Researcher: The target is a CdiI immunity protein domain-containing protein from Pseudomonadaceae: MGVLEVCLDVLEIRNWISEKLMLIRSDISKEAFSDISHYMTHGEYEMAFEYLLLEVMDLKLNEKFIDGEVVEIAVCLGLDRDYHYDENFWQRLSSIWGRILYEVAES

The starting antibody Fv is: VH: EVQLVESGGGLVQPGGSLRLSCAASGFTISKYGIHWVRQAPGKGLEWVAYINPNQGQTSYADSVKGRFTISADTSKNTAYLQMNSLRAEDTAVYYCAREQPSEDRPYFFYLGYWGQGTLVTVSS VL: DIQMTQSPSSLSASVGDRVTITCRASQSVFLSLAWYQQKPGKAPKLLIYSAANLQSGVPSRFSGSRSGTDFTLTISSLQPEDFATYYCQQSVTPYPWTFGQGTKVEIK

Where does it sit?

Modeller: On helices bearing target E12, W16, D67 to E69, V71 to I73, V75 and W90, and on loops near the N-terminus and around R99. All structures and binding effects here come from computation, not measurement. Numbering is sequential along each chain, and residues without a VH or VL label are the target's.

Researcher: In CDR-H3, VH Y107 rests on V75 and hydrogen-bonds to W90, while VH F108 covers V71, E72 and V75. Does the VH Y107I, VH F108Y variant improve binding?

Modeller: No, a large regression is predicted, with no reliable pose. Isoleucine loses the ring and hydrogen bond, and tyrosine brings a hydroxyl to a greasy patch; either could be responsible.

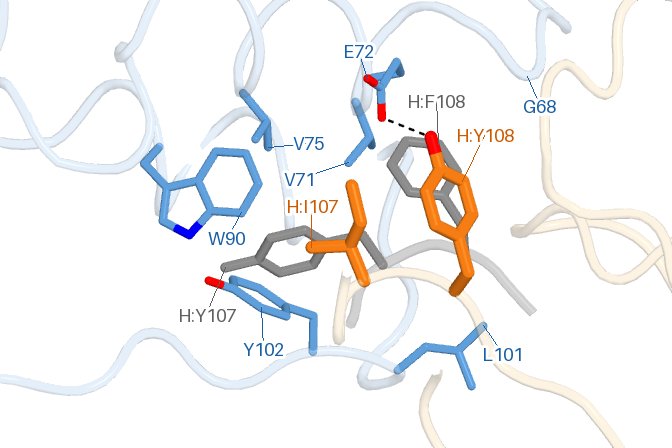
VH Y107I and VH F108Y near V71, E72, V75 and W90, with old side chains gray, new ones orange and target residues blue. Each close-up shows one of several predicted models, with close polar atoms joined by dashes; the discussion ignores those that don't recur across predictions.

Researcher: What's the verdict on VH Y107I with VL N53D, whose asparagine grazes E5 and V6?

Modeller: Unfavorable: much weaker predicted binding and an uncertain pose. The recurring VH Y107I is suspect, though aspartate might also repel E5.

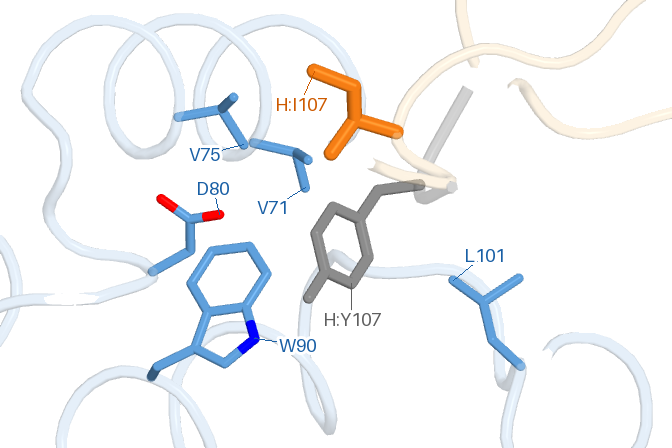
VH Y107I, overlaid on the earlier pose, near V75, D80 and W90.

Researcher: VH K31 brushes E103, and VL T93 hydrogen-bonds to the G68 backbone. Does binding drop with VH K31L and VL T93F?

Modeller: Yes, predicted binding plunges, and the placement is unreliable. Phenylalanine may crowd that close backbone pairing, but the lost lysine could matter too.

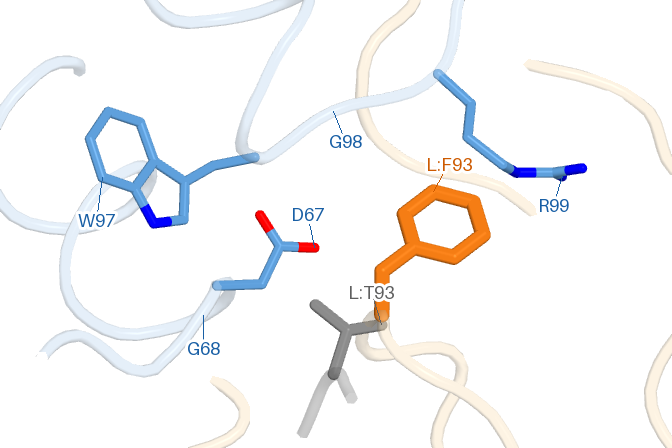
VL T93F near D67, G68 and R99.

Researcher: VH Y32 just reaches S107, and VH P101 has no steady contact. Do VH Y32R and VH P101G strengthen the hold?

Modeller: No, predicted binding gets far weaker, with no trustworthy pose. The contacts don't explain it, though glycine might loosen CDR-H3.

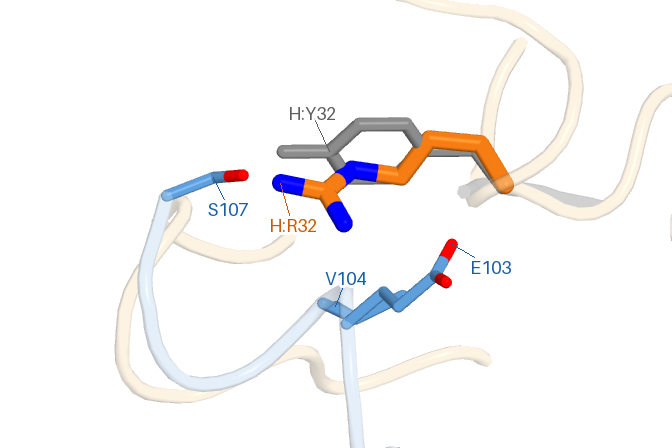
VH Y32R, overlaid on the earlier pose, near E103, V104 and S107.

Researcher: VL F30 nestles among L8, W16, E69, E72 and I73. Is VL F30L with VH Y32R an improvement?

Modeller: No, another large predicted regression without a settled pose. Leucine may underfill the pocket, but VH Y32R clouds the blame.

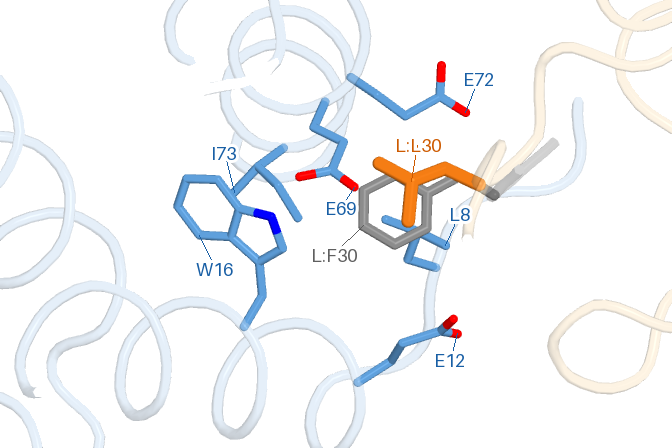
VL F30L among L8, W16, E69, E72 and I73.

Researcher: VH N54 grazes Y102, and VL V92 grazes I66. What's the verdict on VH N54Y with VL V92L?

Modeller: Favorable: stronger predicted binding, so this becomes the working design. VL L92 lies against G68, VH Y54 brushes I100, and VH K31 settles on Y102, though VL Y95 loses its hydrogen bond to R99. Larger side chains probably fill gaps, but their shares can't be separated.

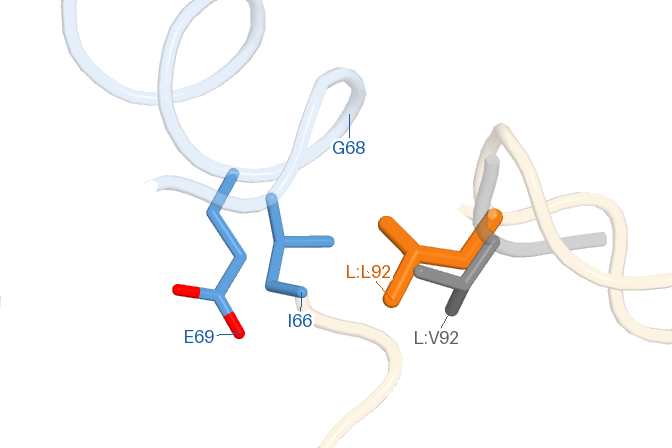
VL V92L near I66, G68 and E69.

Researcher: VL S50, in CDR-L2, makes no steady contact. Does binding drop with VL S50R?

Modeller: No, predicted binding climbs, and the working design keeps it. The long, positive arginine forms a salt bridge with E72. VH R105 gives up that glutamate and moves to V75 and D80, so both acids now have partners, which likely explains the gain.

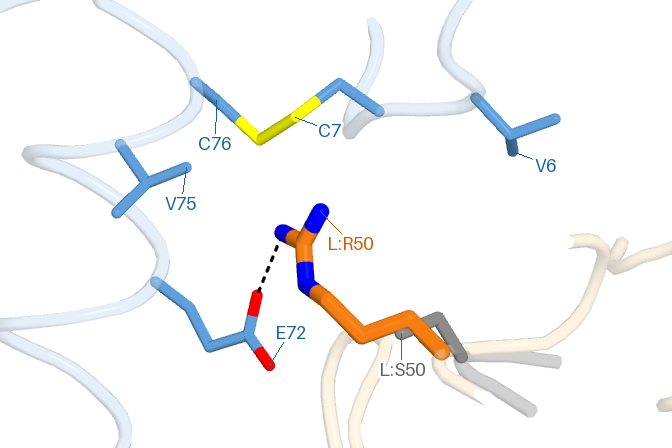
VL S50R near V6, E72 and V75.

Researcher: VL N53 now has no steady contact, while VL T93 touches D67 and R99 and bonds to G68. Do VL N53L and VL T93S strengthen the hold?

Modeller: Yes, predicted binding strengthens, and both join the working design. Leucine lies on E5 and V6, serine keeps the backbone bond to G68, and VH R105 trades a salt bridge with E5 for G2 and L4. Better coverage of the N-terminal loop may help, though neither mutation is isolated.

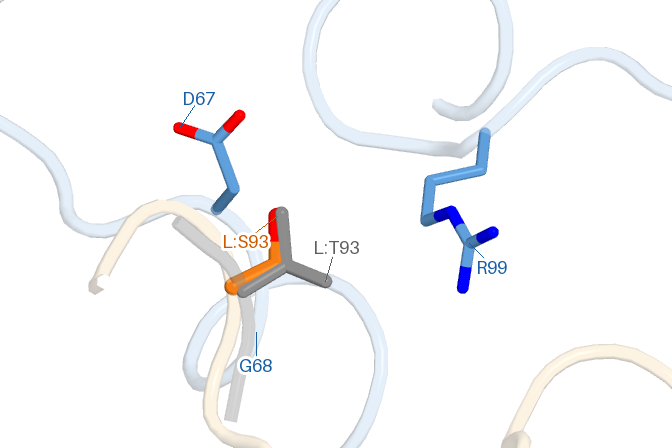
VL T93S near D67, G68 and R99.

Researcher: VH R105 bonds to D80 and the G2 backbone and touches L4 and V75; VL L92 sits on G68. Is VH R105Y with VL L92Y an improvement?

Modeller: No, a large predicted regression. VH Y105 retains L4 and V75 but loses both polar links. VL Y92 gains I66 and a hydrogen bond to E69, which apparently cannot compensate.

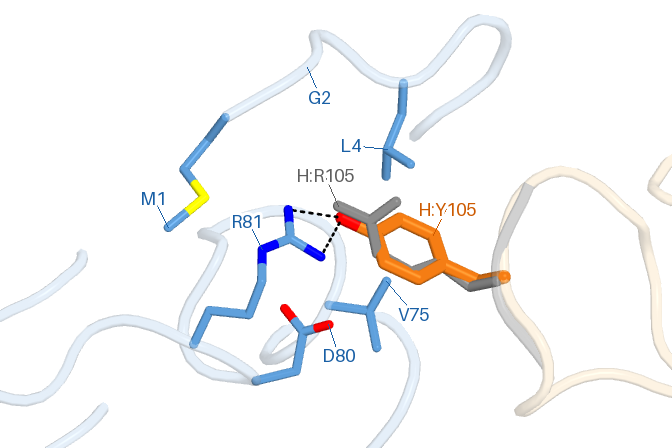
VH R105Y near G2, L4, V75 and D80.

Researcher: VH Y32 now lacks steady contact, and VH F108 still covers V71, E72 and V75. What's the verdict on VH Y32H with VH F108V?

Modeller: Unfavorable: far weaker predicted binding. Neither new residue holds the target, and the pose shifts. Valine is probably too short to replace the ring.

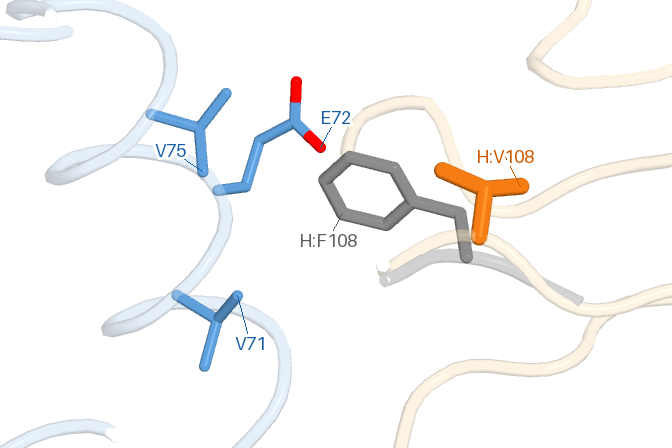
VH F108V near V71, E72 and V75.

Researcher: VH S30 skims Y102, and VH E103 has no steady contact. Does binding drop with VH S30N and VH E103K?

Modeller: No, predicted binding holds steady, and neither is kept. Asparagine still skims Y102 and lysine finds no partner, so both positions seem peripheral.

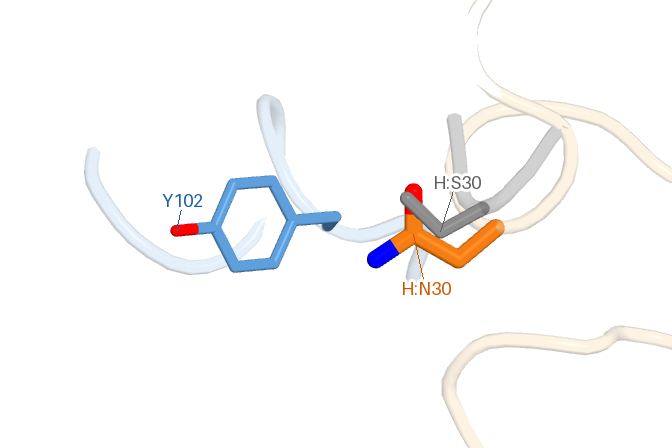
VH S30N near Y102.

Researcher: VL R50 bonds to E72 and the V6 backbone, and VL L53 covers E5 and V6. Does reverting them, with VL R50S and VL L53N, strengthen the hold?

Modeller: No, predicted binding gets weaker. Serine loses contact, asparagine only brushes the loop, and VH R105 abandons D80 for E72. This supports giving each acid its own arginine.

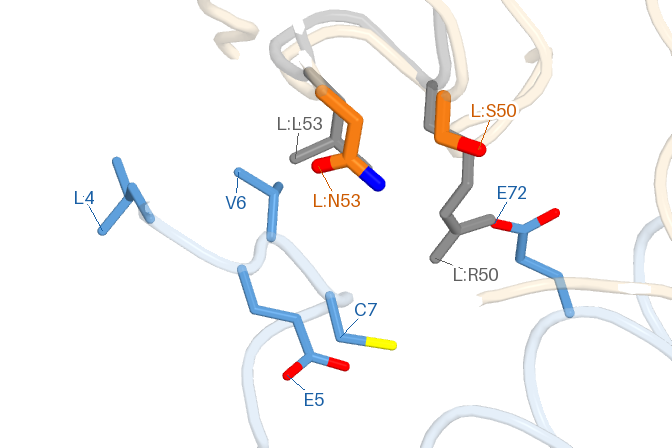
VL R50S and VL L53N near E5, V6 and E72.

Researcher: In CDR-H2, VH Y50 lies against R99 and hydrogen-bonds to it, and VH Y54 now rests on Y102. Is VH Y50E with VH Y54M an improvement?

Modeller: No, predicted binding is neither better nor worse, so the working design stands. Glutamate makes a salt bridge with R99, perhaps offsetting lost packing, while methionine merely grazes I100.

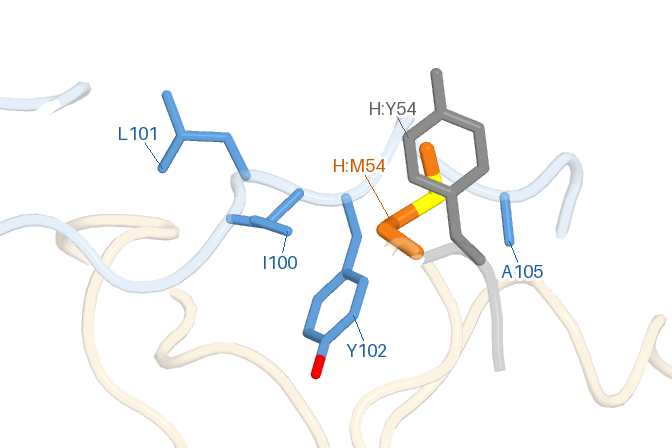
VH Y54M near I100 and Y102.

Researcher: VH E99 forms a salt bridge with R99, and VH S30 skims Y102. What's the verdict on VH S30K with VH E99Y?

Modeller: Unfavorable: weaker predicted binding. Neither new residue keeps contact, and VH Y50 also lets go of R99. Removing that arginine's countercharge is the likelier cause.

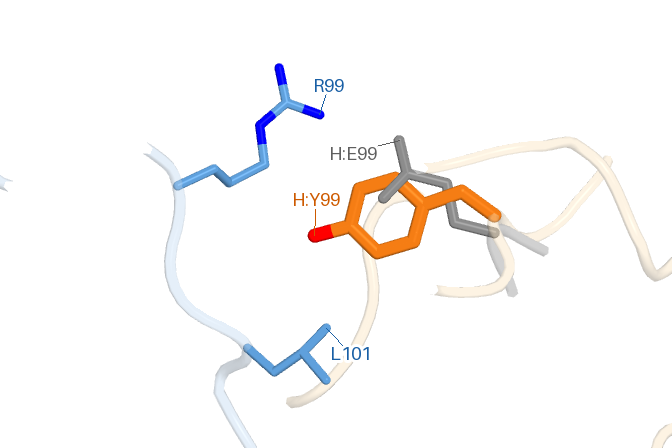
VH E99Y near R99 and L101.

Researcher: VH Y50 holds R99, and VH Q55 leans on I100. Does binding drop with VH Y50N and VH Q55E?

Modeller: Yes, predicted binding drops steeply. Asparagine hardly reaches R99, glutamate leaves I100, and VH N52 loses its bond to the I100 backbone. Unlike glutamate at VH 50, asparagine offers no charge in place of the ring, though either mutation may be responsible.

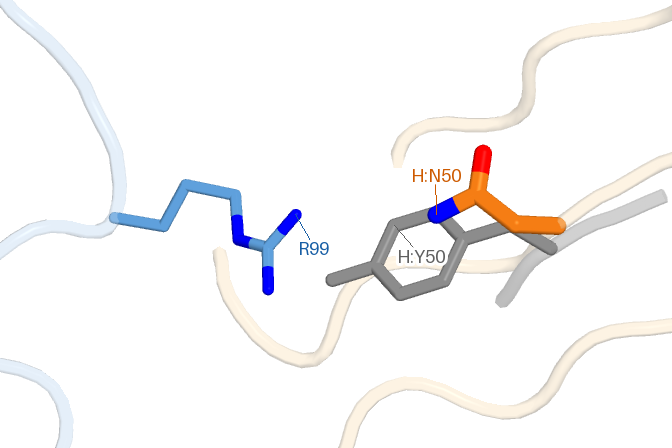
VH Y50N near R99.

Researcher: VL P94, in CDR-L3, sits against D67. Does VL P94L strengthen the hold?

Modeller: No, predicted binding gets far weaker. Leucine lies on R99 instead, and VL S93 loses its backbone bond to G68. The rigid proline probably shapes the loop for that bond.

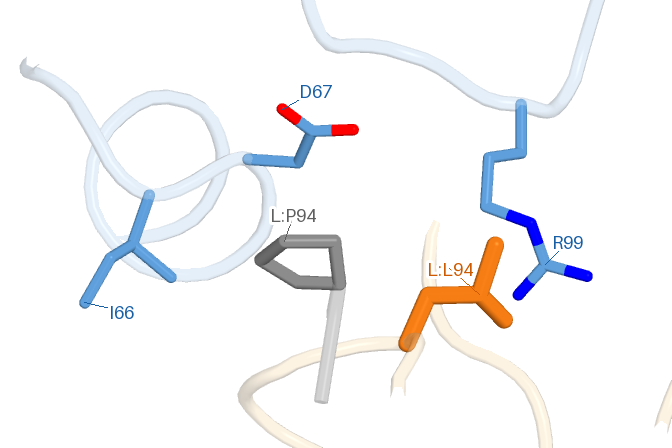
VL P94L near I66, D67 and R99.

Researcher: VH Y54 rests on Y102, and VL F30 fills the pocket by L8, W16 and I73. Is VH Y54F with VL F30S an improvement?

Modeller: No, a predicted regression. Serine touches only E69, VH F54 loses contact, and the pose shifts. The emptied pocket is a plausible cause, although the missing tyrosine hydroxyl may contribute.

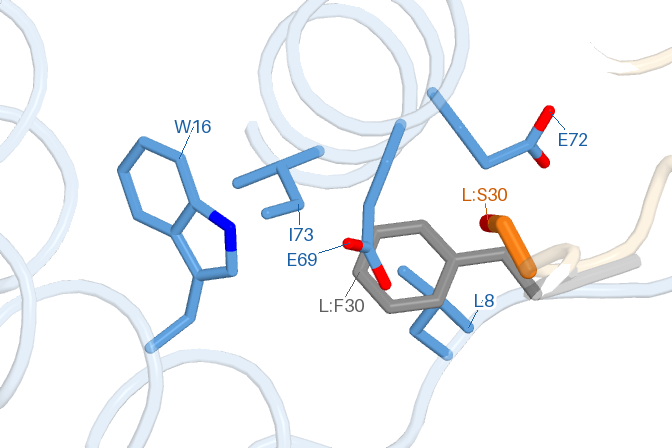
VL F30S among L8, W16, E69, E72 and I73.

Researcher: Which design comes out best?

Modeller: The one carrying VH N54Y with VL S50R, N53L, V92L and T93S. Its modelled interface is confident, and its predicted binding far exceeds the starting design's: VH: EVQLVESGGGLVQPGGSLRLSCAASGFTISKYGIHWVRQAPGKGLEWVAYINPYQGQTSYADSVKGRFTISADTSKNTAYLQMNSLRAEDTAVYYCAREQPSEDRPYFFYLGYWGQGTLVTVSS VL: DIQMTQSPSSLSASVGDRVTITCRASQSVFLSLAWYQQKPGKAPKLLIYRAALLQSGVPSRFSGSRSGTDFTLTISSLQPEDFATYYCQQSLSPYPWTFGQGTKVEIK

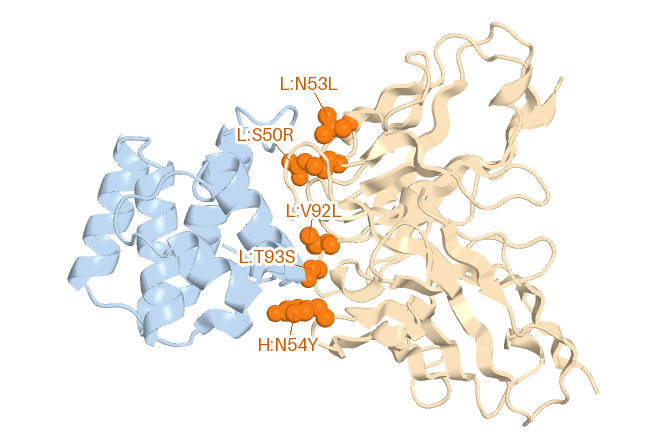
The final complex, with the target pale blue, the binder pale orange and side chains that differ from the start as orange spheres.

Researcher: What does this target want from a binder?

Modeller: The predictions favor aromatic rings on its hydrophobic patches: VL F30 by L8, W16 and I73, and VH Y107 and VH F108 around V75. They favor matched charges, with VL R50 on E72, VH R105 on D80 and VH E99 on R99, supported by tyrosine or perhaps glutamate at VH 50. CDR-L3 seems to need a small residue at VL 93 and proline at VL 94 to pair with the G68 backbone, while leucines at VL 53 and VL 92 and tyrosine at VH 54 suit the edges. They argue against shrinking the central aromatics, removing salt bridges or adding bulk at VL 93 and VL 94, though most of this evidence comes from paired mutations.